The target is thioredoxin, from bacteria.

Target sequence: MTTQDLTAAQFNDTVNGNDMVLVDFWASWCGPCRAFAPTFKAASENHPDVVFAKVDTEAEQELAAAAQIRSIPTLMAFKKGKLLFNQPGALPPAALEDLVQQLKAYEFDEATEV

Starting binder sequence: GKSLAEKLIDPKDIIEFVRLRREGKYKEAEKIPERLRKKFKGVLILYKDLYDYFRRIAKKEFPDISETEVMLNHLAFFIILQQQ

Backbone model:
Amino acid sequence: MTTQDLTAAQFNDTVNGNDMVLVDFWASWCGPCRAFAPTFKAASENHPDVVFAKVDTEAEQELAAAAQIRSIPTLMAFKKGKLLFNQPGALPPAALEDLVQQLKAYEFDEATEV
Amino acid sequence: GKSLAEKLIDPKDIIEFVRLRREGKYKEAEKIPERLRKKFKGVLILYKDLYDYFRRIAKKEFPDISETEVMLNHLAFFIILQQQ
């Protein structure tokens, strides 16, 4: 499974229903977003256990506003429903790989009703 | 037992947040999770637990609220609450 498009209707089910989710907020007019897309796609092919989701901020303007997206691209990472990474800017391939490895290695004391 | 979100967030704050956003008072609404953030410093709240709680309160108080509106309000609340 490669990248998937994510809408407002699917956002909560995706974040809540998957162990690890990365979300790339992008737009077609955004040059750095287009330059990042191949890097994000390649990572998705190397990590089938992680959901790589893309939000088109032009199509999902209310979702982007609710997420406080101020610039694009912005990358978010969730693990077990906790937001662990939220930064504007594209990542080079090595940095994105490092982020994914850190996400996989991250351990909660108690991932319960806390 | 109750989630941490249920223990630390008064339903009245959720209700007022949604009401203010419905009235277009976004800056006023943002102050609510900003005030609460101090109680959650160093605490990670599960997105699902806050969503389940938020949804239950919002649907009770605003019976015709759509699932999309609940999601958008919850996301806005969650993001502001988790900001450093």

Every structure and every outcome below comes from computation: the verdicts reflect how good an interface is predicted to be, and no experiment stands behind them.

The first step makes the substitution I80→L in the binder's last helix, helix 5. It brings no predicted change, and the parent stays as it is. Neither version is placed on the target with enough certainty to read contacts, so the structures can't explain the result. Chemically the swap is small: isoleucine and leucine are both greasy, uncharged and equal in size, differing only in where the side chain branches.

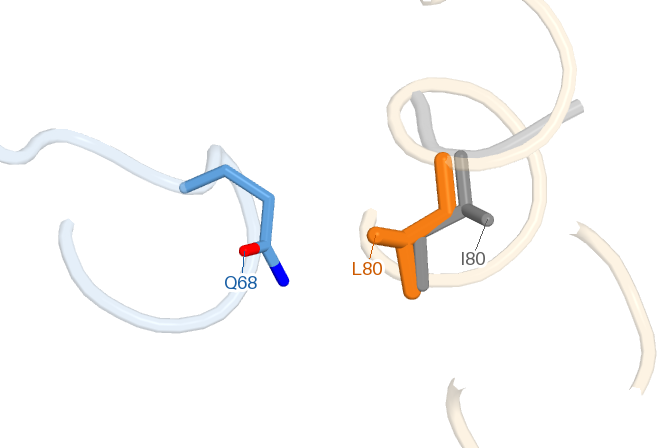
Close-up of I80→L, with the old side chain in gray, the new one in orange and target residue Q68 in blue. Each close-up shows one of several predicted models, with close polar atoms joined by dashes; only those that persist from model to model count as bonds in the text.

The next step stays in helix 5 with F78→I, and the modelled interface deteriorates. The parent remains the starting design. Its placement is still too uncertain to say what F78 touches, and the variant's is no clearer. What certainly changes is the side chain: a flat aromatic ring gives way to a smaller, branched aliphatic group. Loss of the ring may be what hurts, though no contact is available to confirm it.

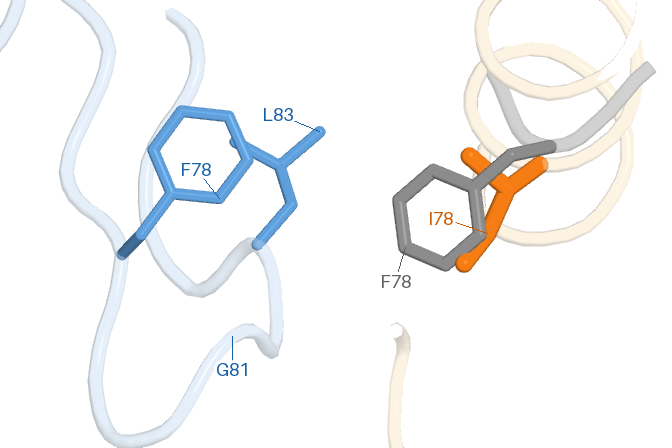
Close-up of F78→I on the binder, with target residues F78, G81 and L83 drawn.

Two substitutions now go in together: L46→M, in the loop before helix 4, and L75→D, in helix 5. The pair is a predicted loss, and the parent is kept. L46→M trades one hydrophobic side chain for another, while L75→D puts a negative charge where there was a greasy group. The second is the more drastic change on paper, but the two are not separated here, and no reliable contacts exist on either side of the comparison. The blame can't be assigned.

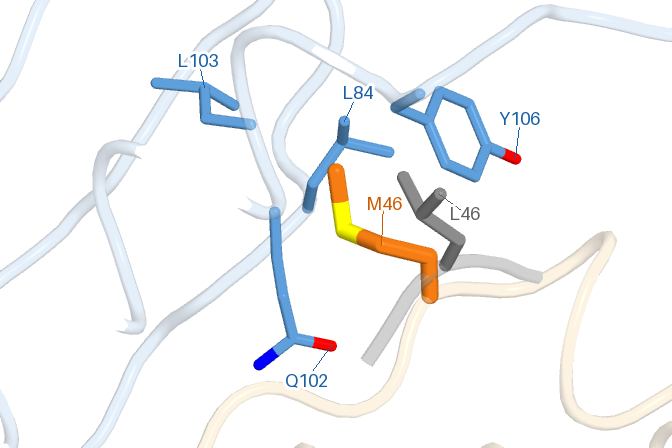
Close-up of L46→M, with the old binder laid onto the new pose and target residues L84, Q102, L103 and Y106 drawn.

S3→Q, in the loop at the binder's start, is predicted to stabilize the complex, and it becomes the new parent. The binder now settles on the target clearly enough for contacts to be read. Q3 itself, however, holds no lasting contact with the target. Glutamine is longer than serine and also polar, but nothing at the interface shows why that should help, so the gain stays unexplained.

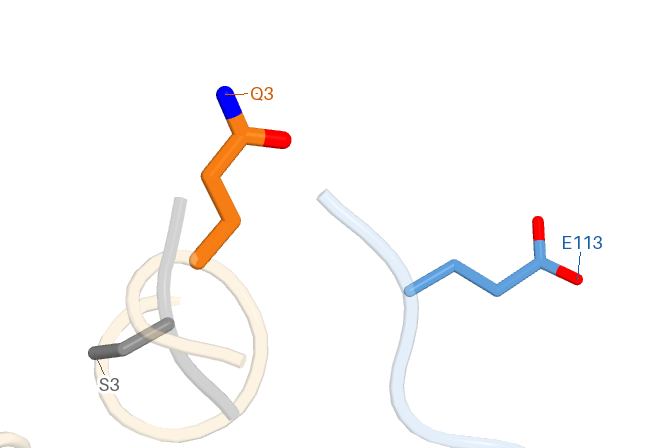
Close-up of S3→Q, with target residue E113 drawn.

E30→D, in helix 3, leaves the prediction essentially level, and the parent carries on with E30. In the parent, E30 only grazes the target's Q68, and D30 does the same. Aspartate keeps the negative charge on a side chain one carbon shorter, which is consistent with so little changing. Elsewhere the backbone of the binder's K48 picks up a hydrogen bond to the target's N16, with no visible benefit to the overall prediction.

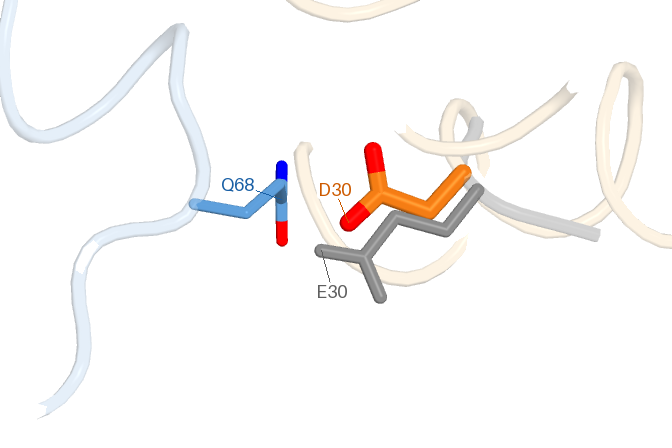
Close-up of E30→D, with target residue Q68 drawn.

The work returns to helix 5 with F78→L, and the modelled interface worsens. The parent is unchanged. This time its contact can be read: the binder's F78 lies against the target's L83. With leucine in its place, the placement becomes too uncertain to read. Leucine is still hydrophobic, as isoleucine was at this position, so greasiness alone does not seem to be enough. The aromatic ring is the feature both replacements lack, and it is probably what this spot uses.

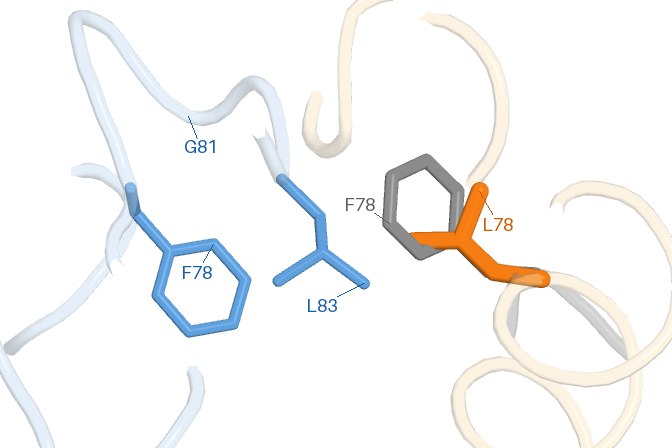
Close-up of F78→L on the binder, with target residues F78, G81 and L83 drawn.

V43→I, in the loop before helix 4, is combined with Y47→W, in helix 4. Together they give a large predicted gain, and the pair enters the parent. Residue 43 has no lasting target contact before or after. Y47 already sits against F11, N12, V15, N16 and G81 of the target, with a hydrogen bond to N12 and a backbone-to-backbone one with G81. W47 keeps both bonds and all of those neighbors except N16. The binder's E30 gains a hydrogen bond to Q68, while its L72 loses A66. Tryptophan's larger aromatic surface may help against F11 and V15, but the two substitutions are not tested apart, so the credit remains shared.

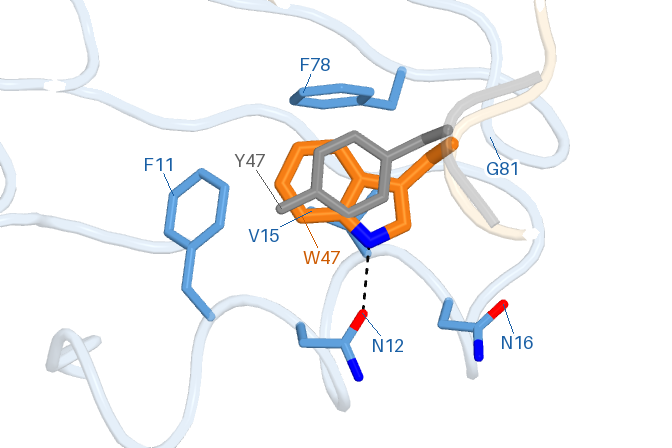
Close-up of Y47→W, with target residues F11, N12, V15, N16, F78 and G81 drawn.

One residue further along helix 4, K48→Q is predicted to destabilize the complex severely. The parent keeps its lysine. There, K48 rests against the target's N16; with glutamine, the placement is no longer dependable. Glutamine is polar but shorter than lysine and without its positive charge. Either difference could matter, and this single variant does not tell them apart.

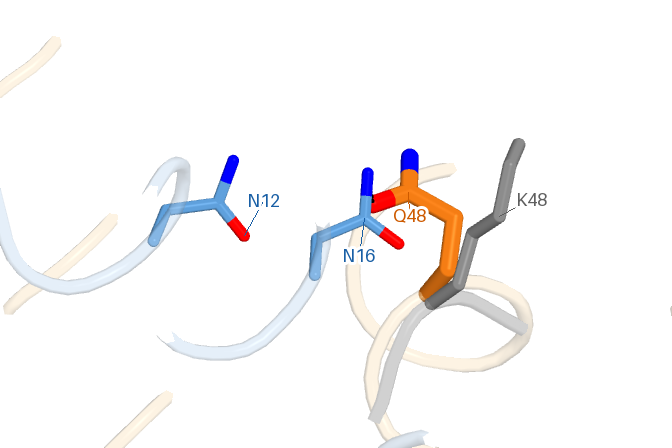
Close-up of K48→Q, with target residues N12 and N16 drawn.

L75→F, in helix 5, is tried alone, and a large predicted loss follows. The parent retains L75, which touches the target's F11, A66 and A67. F75 still reaches F11 and A67, gives up A66, and adds L63 and M76; the binder's M71 also gains L63. The list of contacts grows while the prediction falls, a useful warning that more neighbors do not mean a better interface. Phenylalanine is bulkier than leucine, and beside small alanines that extra size may be poorly accommodated.

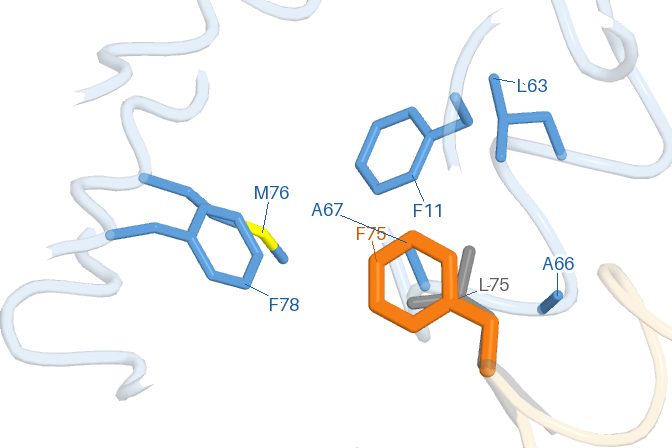
Close-up of L75→F, with target residues F11, L63, A66, A67, M76 and F78 drawn.

Y51→A, in helix 4, makes the modelled interface deteriorate sharply, so the parent still carries Y51. Its tyrosine lies against the target's N12. Alanine removes the whole ring and leaves only a methyl group, and the variant no longer has a placement that can be trusted. The likeliest reading is that the tyrosine's bulk is needed beside N12.

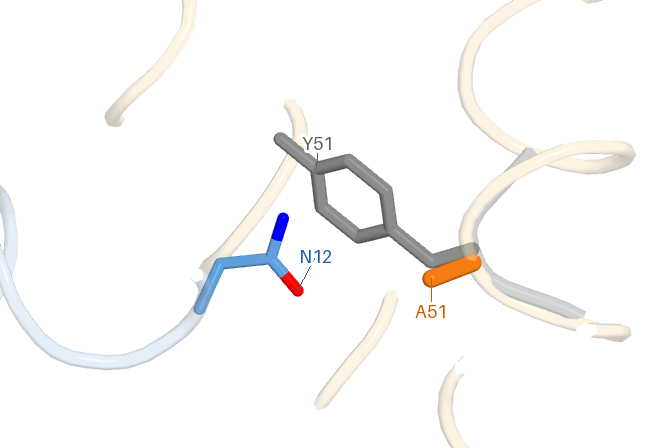
Close-up of Y51→A, with target residue N12 drawn.

At the other end of the binder, L4→N in helix 1 is predicted to make no real difference. The parent keeps leucine. L4 touches the target's V114, one hydrophobic side chain against another, and the polar N4 loses any lasting contact. That the prediction holds level anyway suggests this contact contributes little.

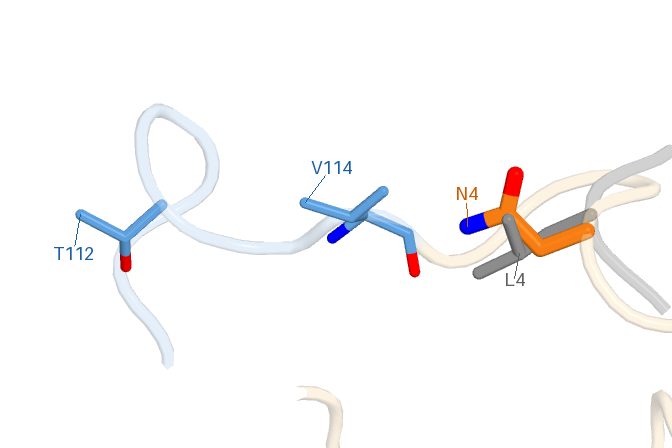
Close-up of L4→N, with target residues T112 and V114 drawn.

Helix 5 takes two substitutions at once, L75→I and I79→A, and the pair is a heavy predicted loss. Nothing is carried forward. In the parent, L75 meets F11, A66 and A67 of the target, while I79 meets A67, Q68 and M76. With both changed, the binder's position can't be read with confidence. I79→A strips away most of a hydrophobic side chain; L75→I keeps the size and alters only the branching. The first looks the larger disturbance, but the combination can't show which one does the damage.

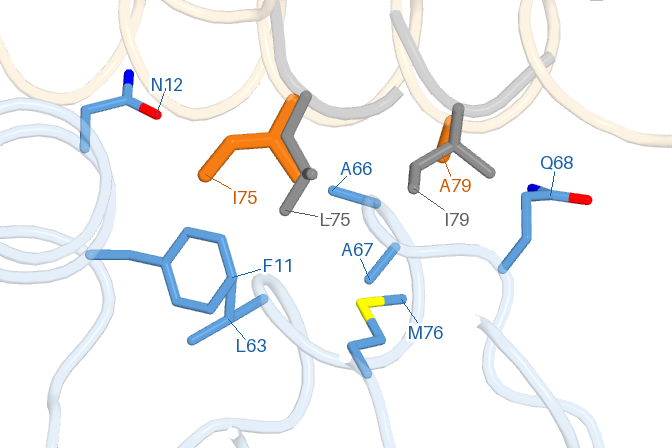
Close-up of L75→I and I79→A, with target residues F11, N12, L63, A66, A67, Q68 and M76 drawn.

L46→D, in the loop before helix 4, replaces a greasy side chain with a negatively charged one. The result is a large predicted gain, and D46 joins the parent. L46 already lies against the target's K82. D46 stays beside that lysine and adds a salt bridge to it, and this pairing of opposite charges is a plausible source of the improvement. Other contacts appear too: the binder's L44 reaches the target's L84 and Y106, and the binder's F78 meets the target's own F78.

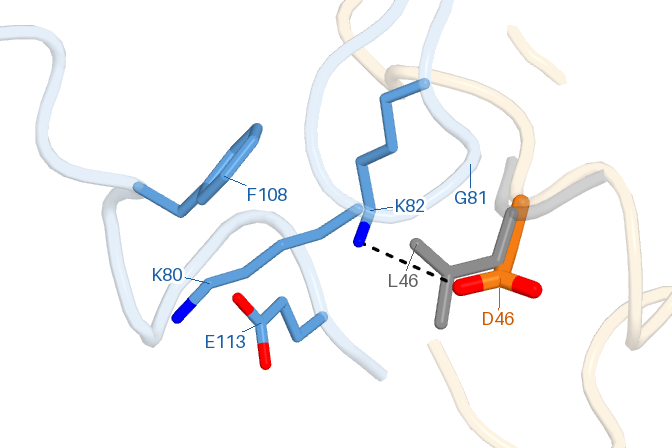
Close-up of L46→D, with target residues K80, G81, K82, F108 and E113 drawn.

L44→F, in the same loop, is paired with L75→A in helix 5. The two together are predicted to weaken the complex greatly, and the parent stands. Its L44 touches K82, L84, Y106 and F108 of the target, and its L75 touches A66 and A67. The variant yields no trustworthy placement. One substitution enlarges a hydrophobic side chain and the other cuts one down to a methyl group. Either might be responsible, and the step does not separate them.

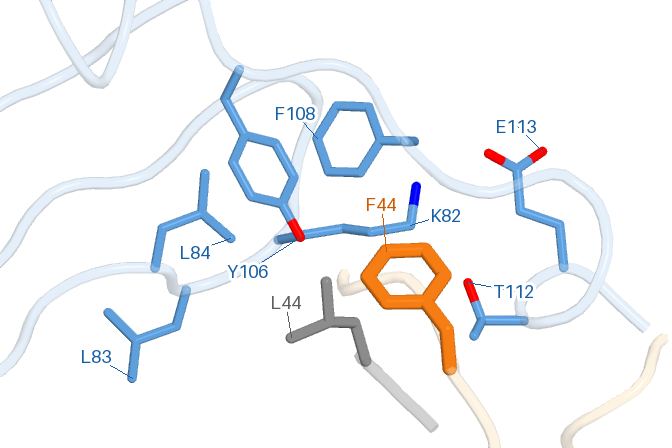
Close-up of L44→F, with the variant laid onto the earlier design's pose and target residues K82, L83, L84, Y106, F108, T112 and E113 drawn.

I79→E, in helix 5, is tried by itself, and the modelled interface deteriorates badly. The parent keeps I79, which rests against the target's A67 and Q68. Glutamate brings a negative charge to a position that had been hydrophobic, and the binder's placement can no longer be read. A charge set next to the nonpolar A67 is a reasonable explanation for the loss.

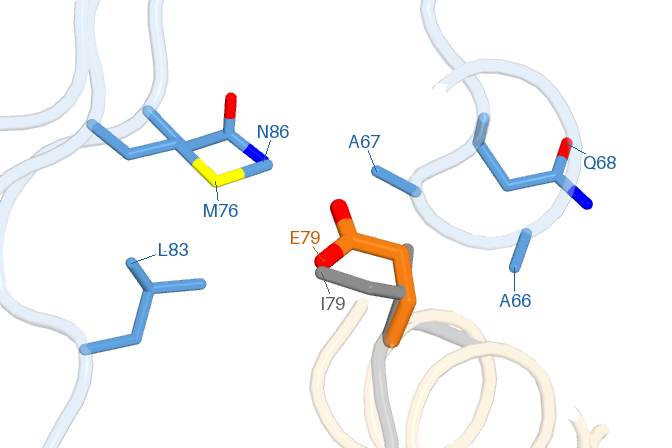
Close-up of I79→E, with the variant laid onto the earlier design's pose and target residues A66, A67, Q68, M76, L83 and N86 drawn.

I80→V, the next residue along helix 5, comes out about even with the parent, which is not replaced. I80 lies against the target's Q68, and the slightly smaller V80 makes only a marginal contact there. Meanwhile the binder's Q83 gains a hydrogen bond to the same Q68. The thinner contact and the new bond may offset each other, or neither may count for much.

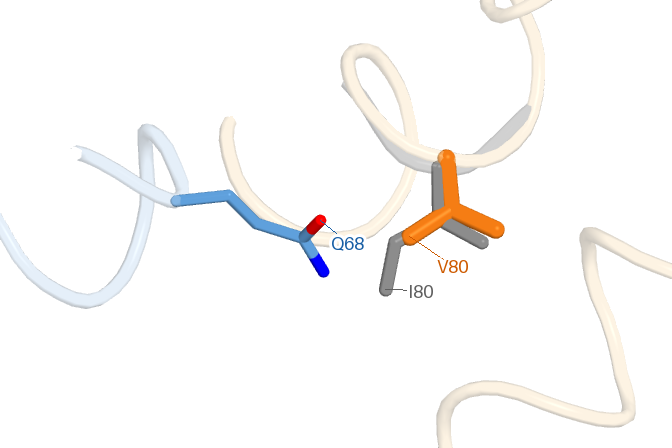
Close-up of I80→V, with target residue Q68 drawn.

Y51→W, in helix 4, also leaves the prediction about where it was, and the parent retains tyrosine. Both side chains lie against the target's N12. Tryptophan is larger, but it is still aromatic, and the contact survives the exchange. Alanine at this position cost a great deal, so a large aromatic group appears to be what matters here, more than which one it is.

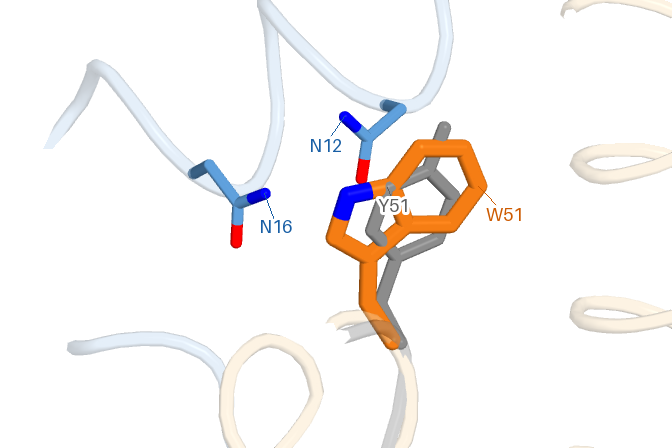
Close-up of Y51→W, with target residues N12 and N16 drawn.

The parent left standing is the best design overall. It differs from the starting binder by S3→Q, V43→I, L46→D and Y47→W, and it is predicted to be far better than that start, with a confidently modelled interface.

Final binder sequence: GKQLAEKLIDPKDIIEFVRLRREGKYKEAEKIPERLRKKFKGILIDWKDLYDYFRRIAKKEFPDISETEVMLNHLAFFIILQQQ

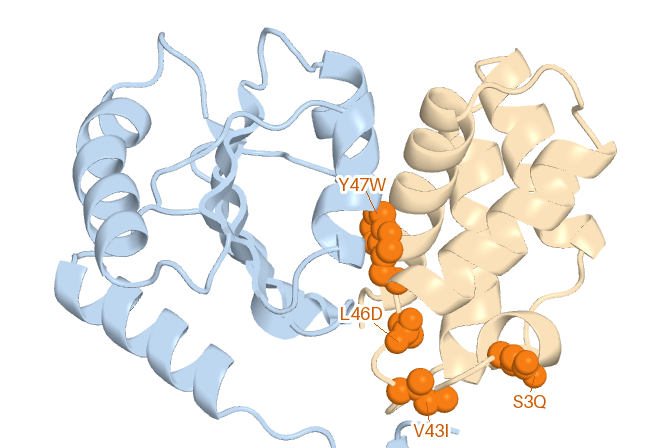
The whole final complex, with the target in pale blue, the binder in pale orange and the side chains that differ from the start as orange spheres.

Taken together, the predictions favor a binder that meets this target with a mostly hydrophobic and aromatic face, plus a few well-placed polar and charged groups.

Along the target's F11, N12, V15 and N16, the predictions favor large aromatic side chains from helix 4. W47 spans F11, N12, V15 and G81 and bonds to N12, although its benefit was only seen together with V43→I. At position 51, beside N12, tyrosine and tryptophan serve about equally, while alanine is predicted to be very costly. K48, next to N16, is best left as lysine; glutamine is the only alternative tried, and it fares far worse.

Against the target's A66, A67 and Q68, helix 5 needs hydrophobic side chains of the right size. Leucine is the best residue seen at 75: phenylalanine alone is a large predicted loss, and aspartate, isoleucine and alanine each appear only in losing pairs, so their own costs are unknown. I79 should stay hydrophobic, since glutamate there is strongly disfavored; alanine also loses, but only alongside a change at 75. Position 80 is more forgiving and accepts isoleucine, leucine or valine. At 78, facing the target's F78 and L83, phenylalanine is preferred to both isoleucine and leucine.

Near the target's K82, a negative charge is the clearest opportunity: D46 forms a salt bridge there, in a large predicted gain. L44, beside it, touches K82, L84, Y106 and F108 and looks worth keeping, though its replacement was tested only together with L75→A.

Some positions matter less. L4, against V114, can become asparagine at no predicted cost, and E30 can shorten to aspartate, at least as judged before W47 was in place. S3→Q helps for reasons the contacts do not show. One untested concern remains: the binder's K27 sits close to the target's R70, and two positive charges side by side are generally something to avoid.